Mutations in a minibinder against a Paragonimus MD-2-related protein

The target was the MD-2-related lipid-recognition domain-containing protein from Paragonimus.

Target sequence: MQAVKPYTRDALFSGFRNALRVTQILTRSYTFALAQSVHLKKVTLNDCEQEEDICSLDRNETMRLKIKFHTKRKVMGGTPKSCVTKRSGRKVCSDLTDSRANICNSIAPSCPLAKNKTYTYRLIDKATSFKYNGNLQFKLKDMQNKTFLCLKIAVDVN

Starting binder: GPKTTEQLVAILYFLAIRRGISPEEFTRLLIEFFREYRAELQRRLAEIEEGGEAEAEELEAEFRRRMNEALLARMQAVIARHQ

Structure prediction before any mutation:
Amino acid sequence: MQAVKPYTRDALFSGFRNALRVTQILTRSYTFALAQSVHLKKVTLNDCEQEEDICSLDRNETMRLKIKFHTKRKVMGGTPKSCVTKRSGRKVCSDLTDSRANICNSIAPSCPLAKNKTYTYRLIDKATSFKYNGNLQFKLKDMQNKTFLCLKIAVDVN
Amino acid sequence: GPKTTEQLVAILYFLAIRRGISPEEFTRLLIEFFREYRAELQRRLAEIEEGGEAEAEELEAEFRRRMNEALLARMQAVIARHQ
Repeated sequence: MQAVKPYTRDALFSGFRNALRVTQILTRSYTFALAQSVHLKKVTLNDCEQEEDICSLDRNETMRLKIKFHTKRKVMGGTPKSCVTKRSGRKVCSDLTDSRANICNSIAPSCPLAKNKTYTYRLIDKATSFKYNGNLQFKLKDMQNKTFLCLKIAVDVN
Repeated sequence: GPKTTEQLVAILYFLAIRRGISPEEFTRLLIEFFREYRAELQRRLAEIEEGGEAEAEELEAEFRRRMNEALLARMQAVIARHQ
């Protein structure tokens, strides 16, 4: 007969959530390292610095994303793409149809991006309209639709 | 089969608990794995950087698949050895 008391449901759930949180945090840096045409120097989302934390946001909160990066090749211009992946596996992506759809309106000092130079990308957008705990995937694609900058930001949208 | 790394972690978590591995030890093993794999990924990306560029989405999927296979193999070995 069973002689050892199993973990309570709350203790098992707490451990489970922690394992998932660790997975989210530690795997976000893998996409930072994937096939990028840039070296990321600094990433901030609102008051959240990228190196250590899950960024807490409220639903529909204004998001101010700042990415300082050093280029490895020339980039003439391009488009941004921002997505979250729901628990079902479905991606929900931002649809920027205004001036922000052209990254050159958001890059300092200016496009085109020369090889081996430092630039800053700034985007103002909104957090998801639904609760979300996971990674916000952000990409910049060049005019040939090739991704030249990719990162994931761990977020907790309440 | 699992569609995301998180789904794989969920399956492995409960398999590990069944074999007597504590939640804390599972998380420790998970952290160790991801840090080791990140170092390996960084070495491999340095080789790609010298040889040219590839579509990031395709590379992300390939590295994610390989990472998931390695995670499964590592954790199954740990779970099998735990008595």

All structures and outcomes described here were computed, and none was measured.

Trial 1. Modeling suggested that, upon L41M, the binder retained about the same affinity. Leu41, in the binder's second helix, had rested against target Tyr30, whereas methionine found no lasting partner. The pose shifted and binder Glu53 gained a hydrogen bond to target Thr147, perhaps compensating. The starting design remained the running best.

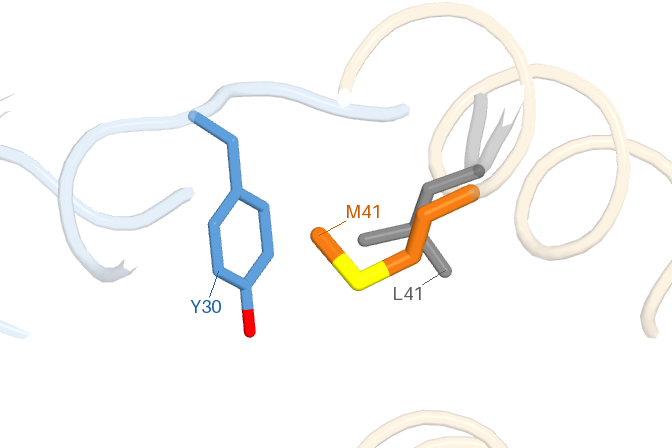
L41M (old side chain gray, new orange) near target Tyr30 (blue), with the old binder laid onto the new pose. Each close-up shows one of several predicted models, with close polar atoms joined by dashes; the discussion ignores those that don't recur across predictions.

Trial 2. Once F14L was introduced, the predicted interaction persisted essentially unaltered. The smaller leucine gave up the first-helix contact between binder Phe14 and target Phe16, while binder Glu53 again bonded to target Thr147. The aromatic contact appeared dispensable, but the mutation was not kept.

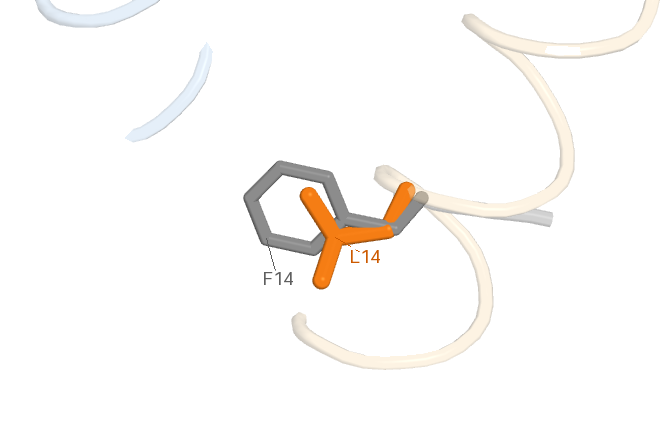
F14L, with the old binder laid onto the new pose and no target residue near enough to draw.

Trial 3. Predicted engagement by the R35E/E60L variant waned sharply, leaving no reliable pose. Binder Arg35 had lacked a stable target contact, but Glu60, in the third helix, had touched target Thr31 and formed a salt bridge with Lys152. Leucine cannot pair with a charge, although the reversal at position 35 may also have contributed. Both mutations were discarded.

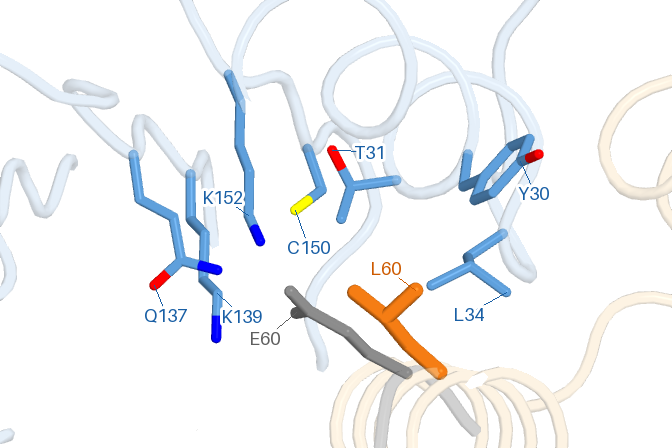
E60L laid onto the earlier pose, near target Tyr30, Thr31, Lys139 and Lys152.

Trial 4. With F34L and N68D, the binder outperformed the running best in the predictions. Leu34 preserved phenylalanine's packing on target Thr23 and Leu26 but released Thr27 and Tyr30; binder position 68 made no persistent contact before or after. In a shifted pose, binder Arg35 reached target Leu26, Gln42 met target Tyr30, and Glu53 bonded to target Thr147. The smaller side chain may have allowed this reseating, though neither mutation was tested alone. The variant became the running best.

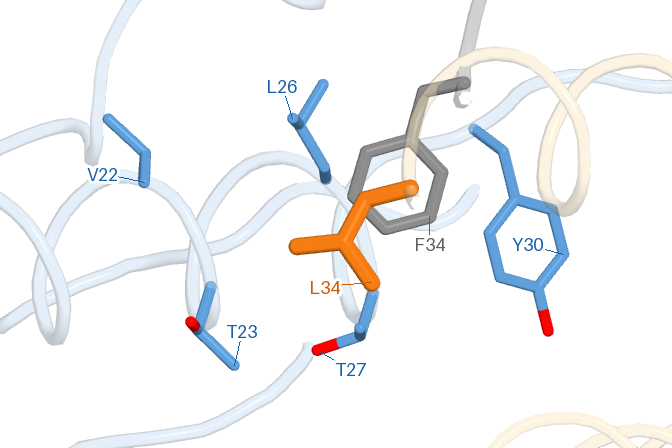
F34L beside target Val22, Thr23, Leu26, Thr27 and Tyr30.

Trial 5. With E49I and E53Q included, the binder was expected to underperform the running best. Binder loop residue 49 had only grazed the target, but Glu53 had formed salt bridges with target Lys139 and Lys141 and a hydrogen bond to Thr147. Neutral glutamine kept none of these, making the lost charge a plausible cause. The pair was dropped.

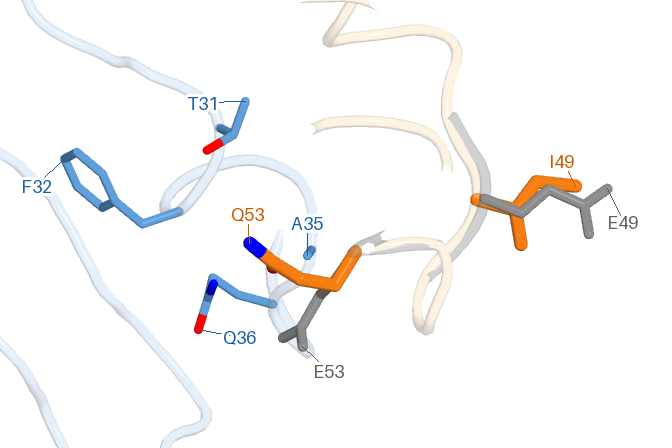
E53Q and E49I near target Thr31, Phe32, Ala35 and Gln36, with the old binder laid onto the new pose.

Trial 6. Modeling suggested that, upon L34E and Q42L, the binder lost much of its affinity, and no dependable pose emerged. Glutamate put a charge where binder Leu34 had packed on target Thr23 and Leu26. Leucine, meanwhile, could not supply the hydrogen bond from binder Gln42 to the backbone of target Thr31. Either could have been costly, and neither was retained.

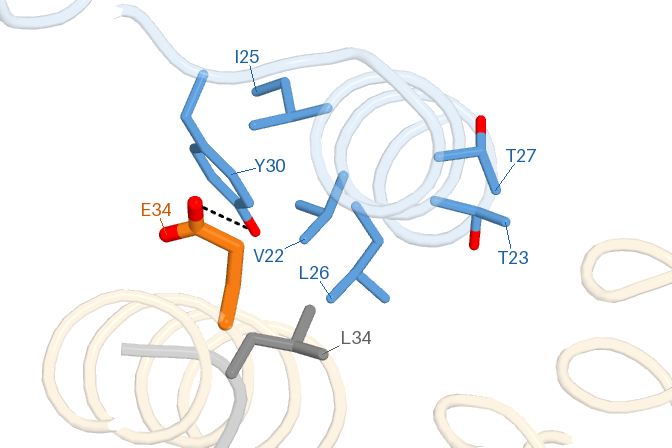
L34E with target Thr23, Leu26 and neighboring residues.

Trial 7. Once E6D and G51L were introduced, the predicted interaction weakened. Binder Glu6 had formed a salt bridge with target Arg28; the shorter aspartate contacted target Leu20 and Gln24 but lost that bridge. Leu51 packed on target Ala35, though replacing glycine may have strained the binder's loop. The running best stood.

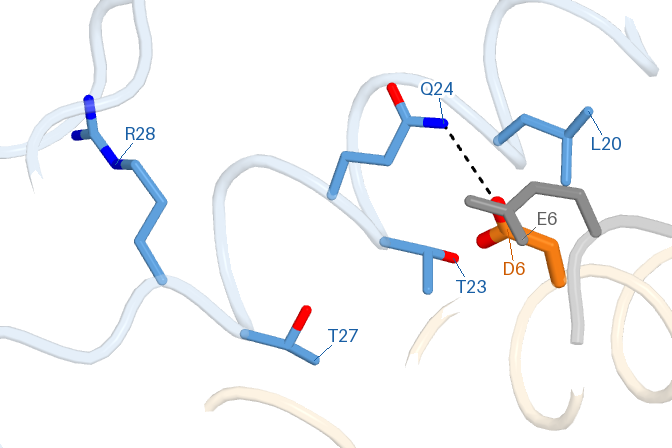
E6D near target Leu20, Thr23, Gln24 and Arg28.

Trial 8. Predicted engagement by the E50R/R64F variant waned. Binder Glu50 had paired with target Arg73 and hydrogen-bonded to Ser37, whereas arginine, possibly repelled by Arg73, held no contact. Binder Phe64 traded a hydrogen bond to the backbone of target Thr27 for packing on Thr27 and Tyr30. The pose shifted, and both mutations were set aside.

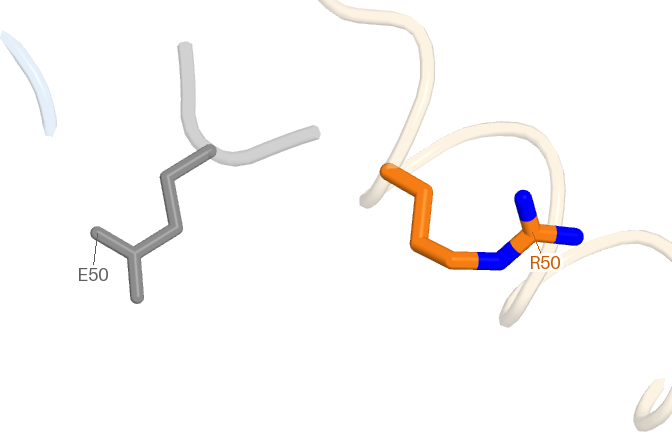
E50R, with the old binder laid onto the new pose and no target residue within drawing range.

Trial 9. The F14Y/L41W variant fell below the running best in the predictions. Binder Tyr14 lost the contact with target Phe16, a loss tolerated in trial 2. Trp41 still lay against target Tyr30, but binder Gln42 no longer did, suggesting that the bulky ring may have crowded its neighbor. The pair was not adopted.

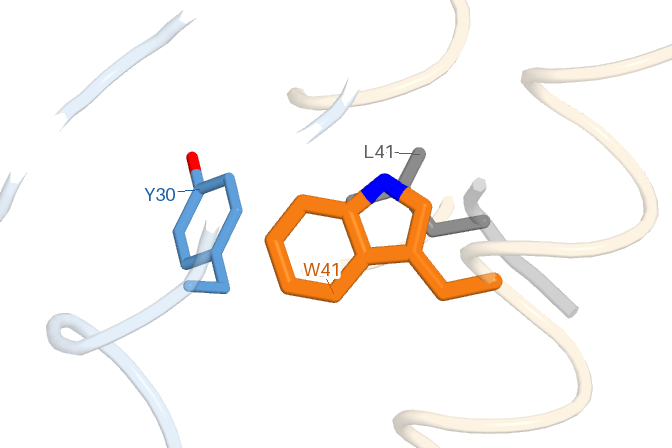
L41W beside target Tyr30.

Trial 10. With V9P included, the binder was expected to trail the running best by far, and it had no credible pose. Binder Val9 had nestled against target Ala19, Leu20 and Thr23. Proline lacks the backbone amide hydrogen that a helix needs, so it probably distorted the first helix at this hydrophobic contact. Valine was retained.

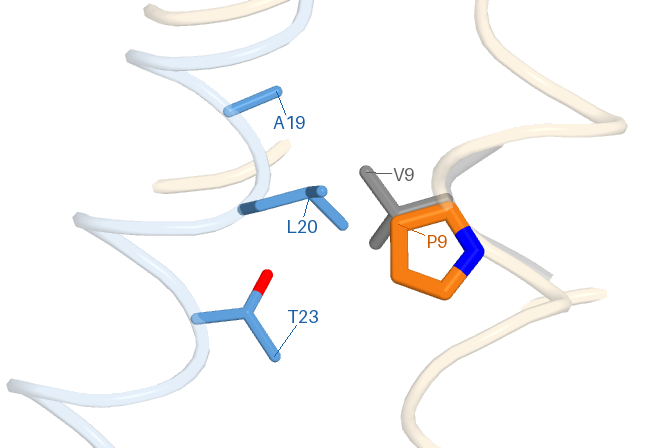
V9P facing target Ala19, Leu20 and Thr23.

Trial 11. Modeling suggested that, upon E60M, the binder lost affinity. In the running best, Glu60 hydrogen-bonded to target Tyr30 and formed a salt bridge with Lys152. Methionine merely brushed that lysine, and binder Leu41 and Gln42 also left target Tyr30. This single mutation, consistent with trial 3, argued for an acid here and was discarded.

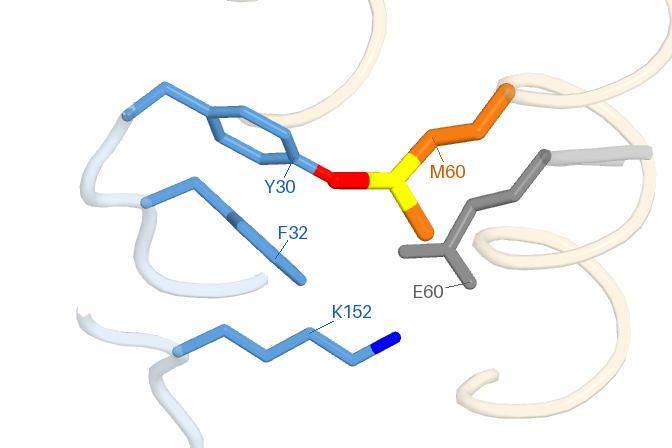
E60M near target Tyr30, Phe32 and Lys152.

Trial 12. Once L30V was introduced, the predicted interaction weakened. Binder Leu30 had packed on target Ala19, while valine only skimmed Thr23, and binder Val9 lost its own contact with target Ala19. Valine's shorter reach and lower helix propensity may have loosened this cluster, so leucine stayed.

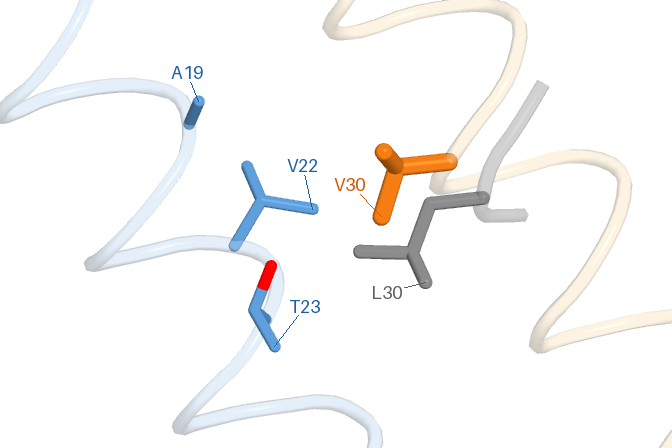
L30V near target Ala19, Val22 and Thr23.

Trial 13. Predicted engagement by the E49P variant intensified. Like the glutamate it replaced, this loop proline only grazed target Leu34 and Ala35, so its own contacts did not explain the gain. Binder Ala46, however, gained a backbone hydrogen bond with target Gln36, while Glu50 lost its bond to target Ser37. Proline may have stiffened the loop in a favorable shape. The variant became the running best.

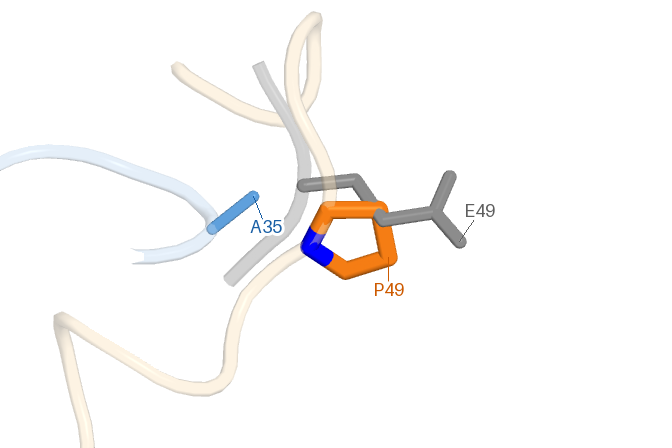
E49P beside target Ala35.

Trial 14. The L41F/I48V variant ranked far below the running best in the predictions. Binder Phe41 maintained contact with target Tyr30, but Val48 lost isoleucine's packing on target Leu34 and its backbone hydrogen bond with Ala35. The distant salt bridge from binder Glu6 to target Arg28 also disappeared. A loosened loop or added bulk at position 41 could have been responsible, and both mutations were dropped.

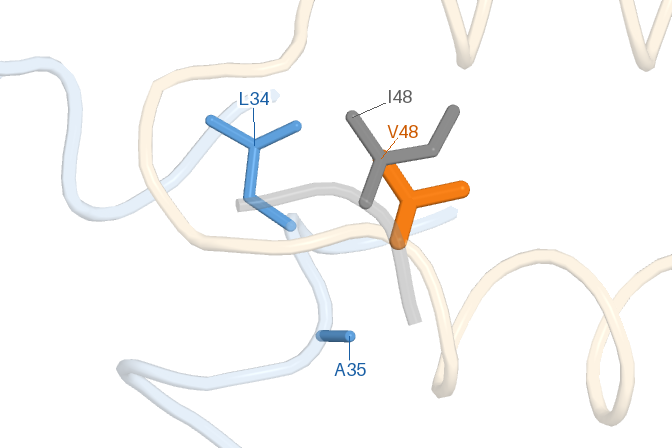
I48V near target Leu34 and Ala35.

Trial 15. With E53D and M67R included, the binder was expected to outbind the running best. Binder Asp53 kept the hydrogen bond to target Thr147 and made salt bridges with Lys139 and Lys141, which Glu53 had lacked in the running best. Arg67 packed on target Thr27 as methionine had. The shorter acid may have placed its charge better, although its effect was not isolated. Both mutations were carried forward.

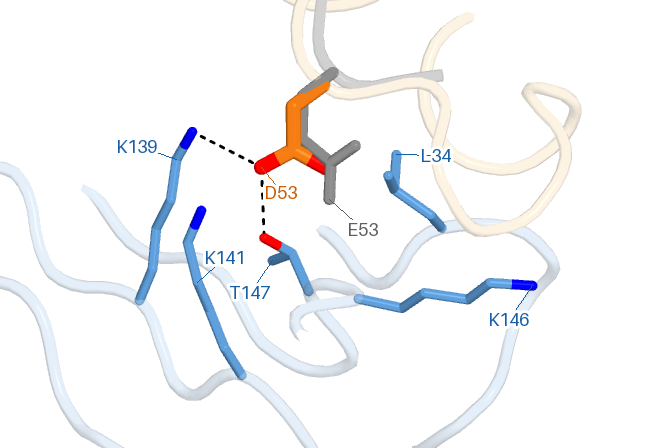
E53D with target Lys139, Lys141, Lys146 and Thr147.

Trial 16. Modeling suggested that, upon R35L and A46L, the binder lost considerable affinity. Binder Leu35 still packed on target Leu26. Leu46 made a backbone hydrogen bond to target Gln36 but lost alanine's backbone pairing with Ala35, and binder Ile48 left target Leu34. Crowding at the end of the second helix was one possible cause, though losing arginine may also have mattered. Neither mutation was kept.

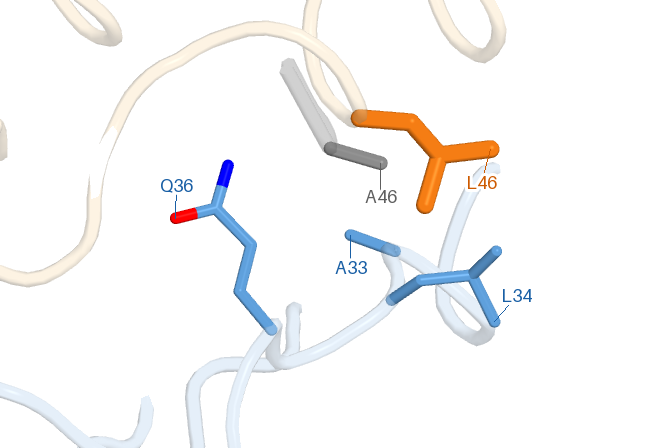
A46L near target Ala33, Leu34 and Gln36.

The best design overall came from trial 15. It carried F34L, E49P, E53D, M67R and N68D, and its confidently modeled interface ranked far above that of the starting design.

Final binder: GPKTTEQLVAILYFLAIRRGISPEEFTRLLIEFLREYRAELQRRLAEIPEGGDAEAEELEAEFRRRRDEALLARMQAVIARHQ

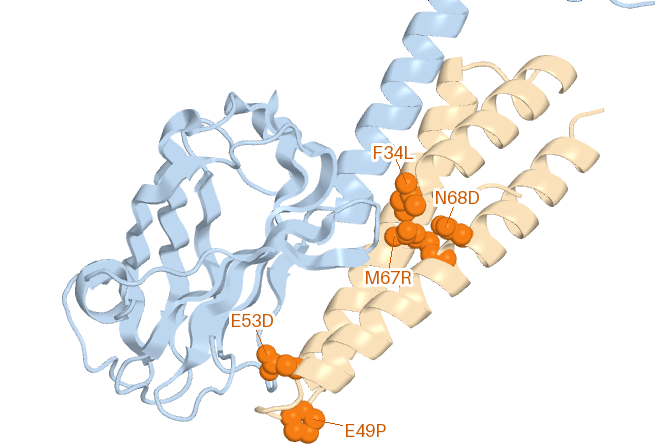
The final complex, with the target pale blue, the binder pale orange and the mutated side chains as orange spheres.

The predictions favored a hydrophobic binder face against the target helix running through Phe16, Ala19, Thr23 and Leu26. Binder Val9, Leu30 and Leu34 supplied aliphatic packing, supported by Tyr13 and Ile31, which were never varied. Around target Tyr30, the preferred arrangement had a moderately sized residue at binder position 41 and Gln42 hydrogen-bonded to the backbone of target Thr31. Beyond it, a small Ala46 and a full-length Ile48 paired with the backbone of target Ala35, with Pro49 in the adjoining loop.

The predictions also favored acids opposite the target's basic residues: binder Glu6 with Arg28, Glu50 with Arg73, Asp53 with Lys139 and Lys141, and Glu60 with Lys152. Single mutations argued against proline at binder position 9, valine at 30 and methionine at 60. Paired mutations, with less certainty, argued against removing the acids at 50 and 53, shortening residues 6 or 48, placing a charge at 34, replacing Arg35, and adding bulk at 41 or 46.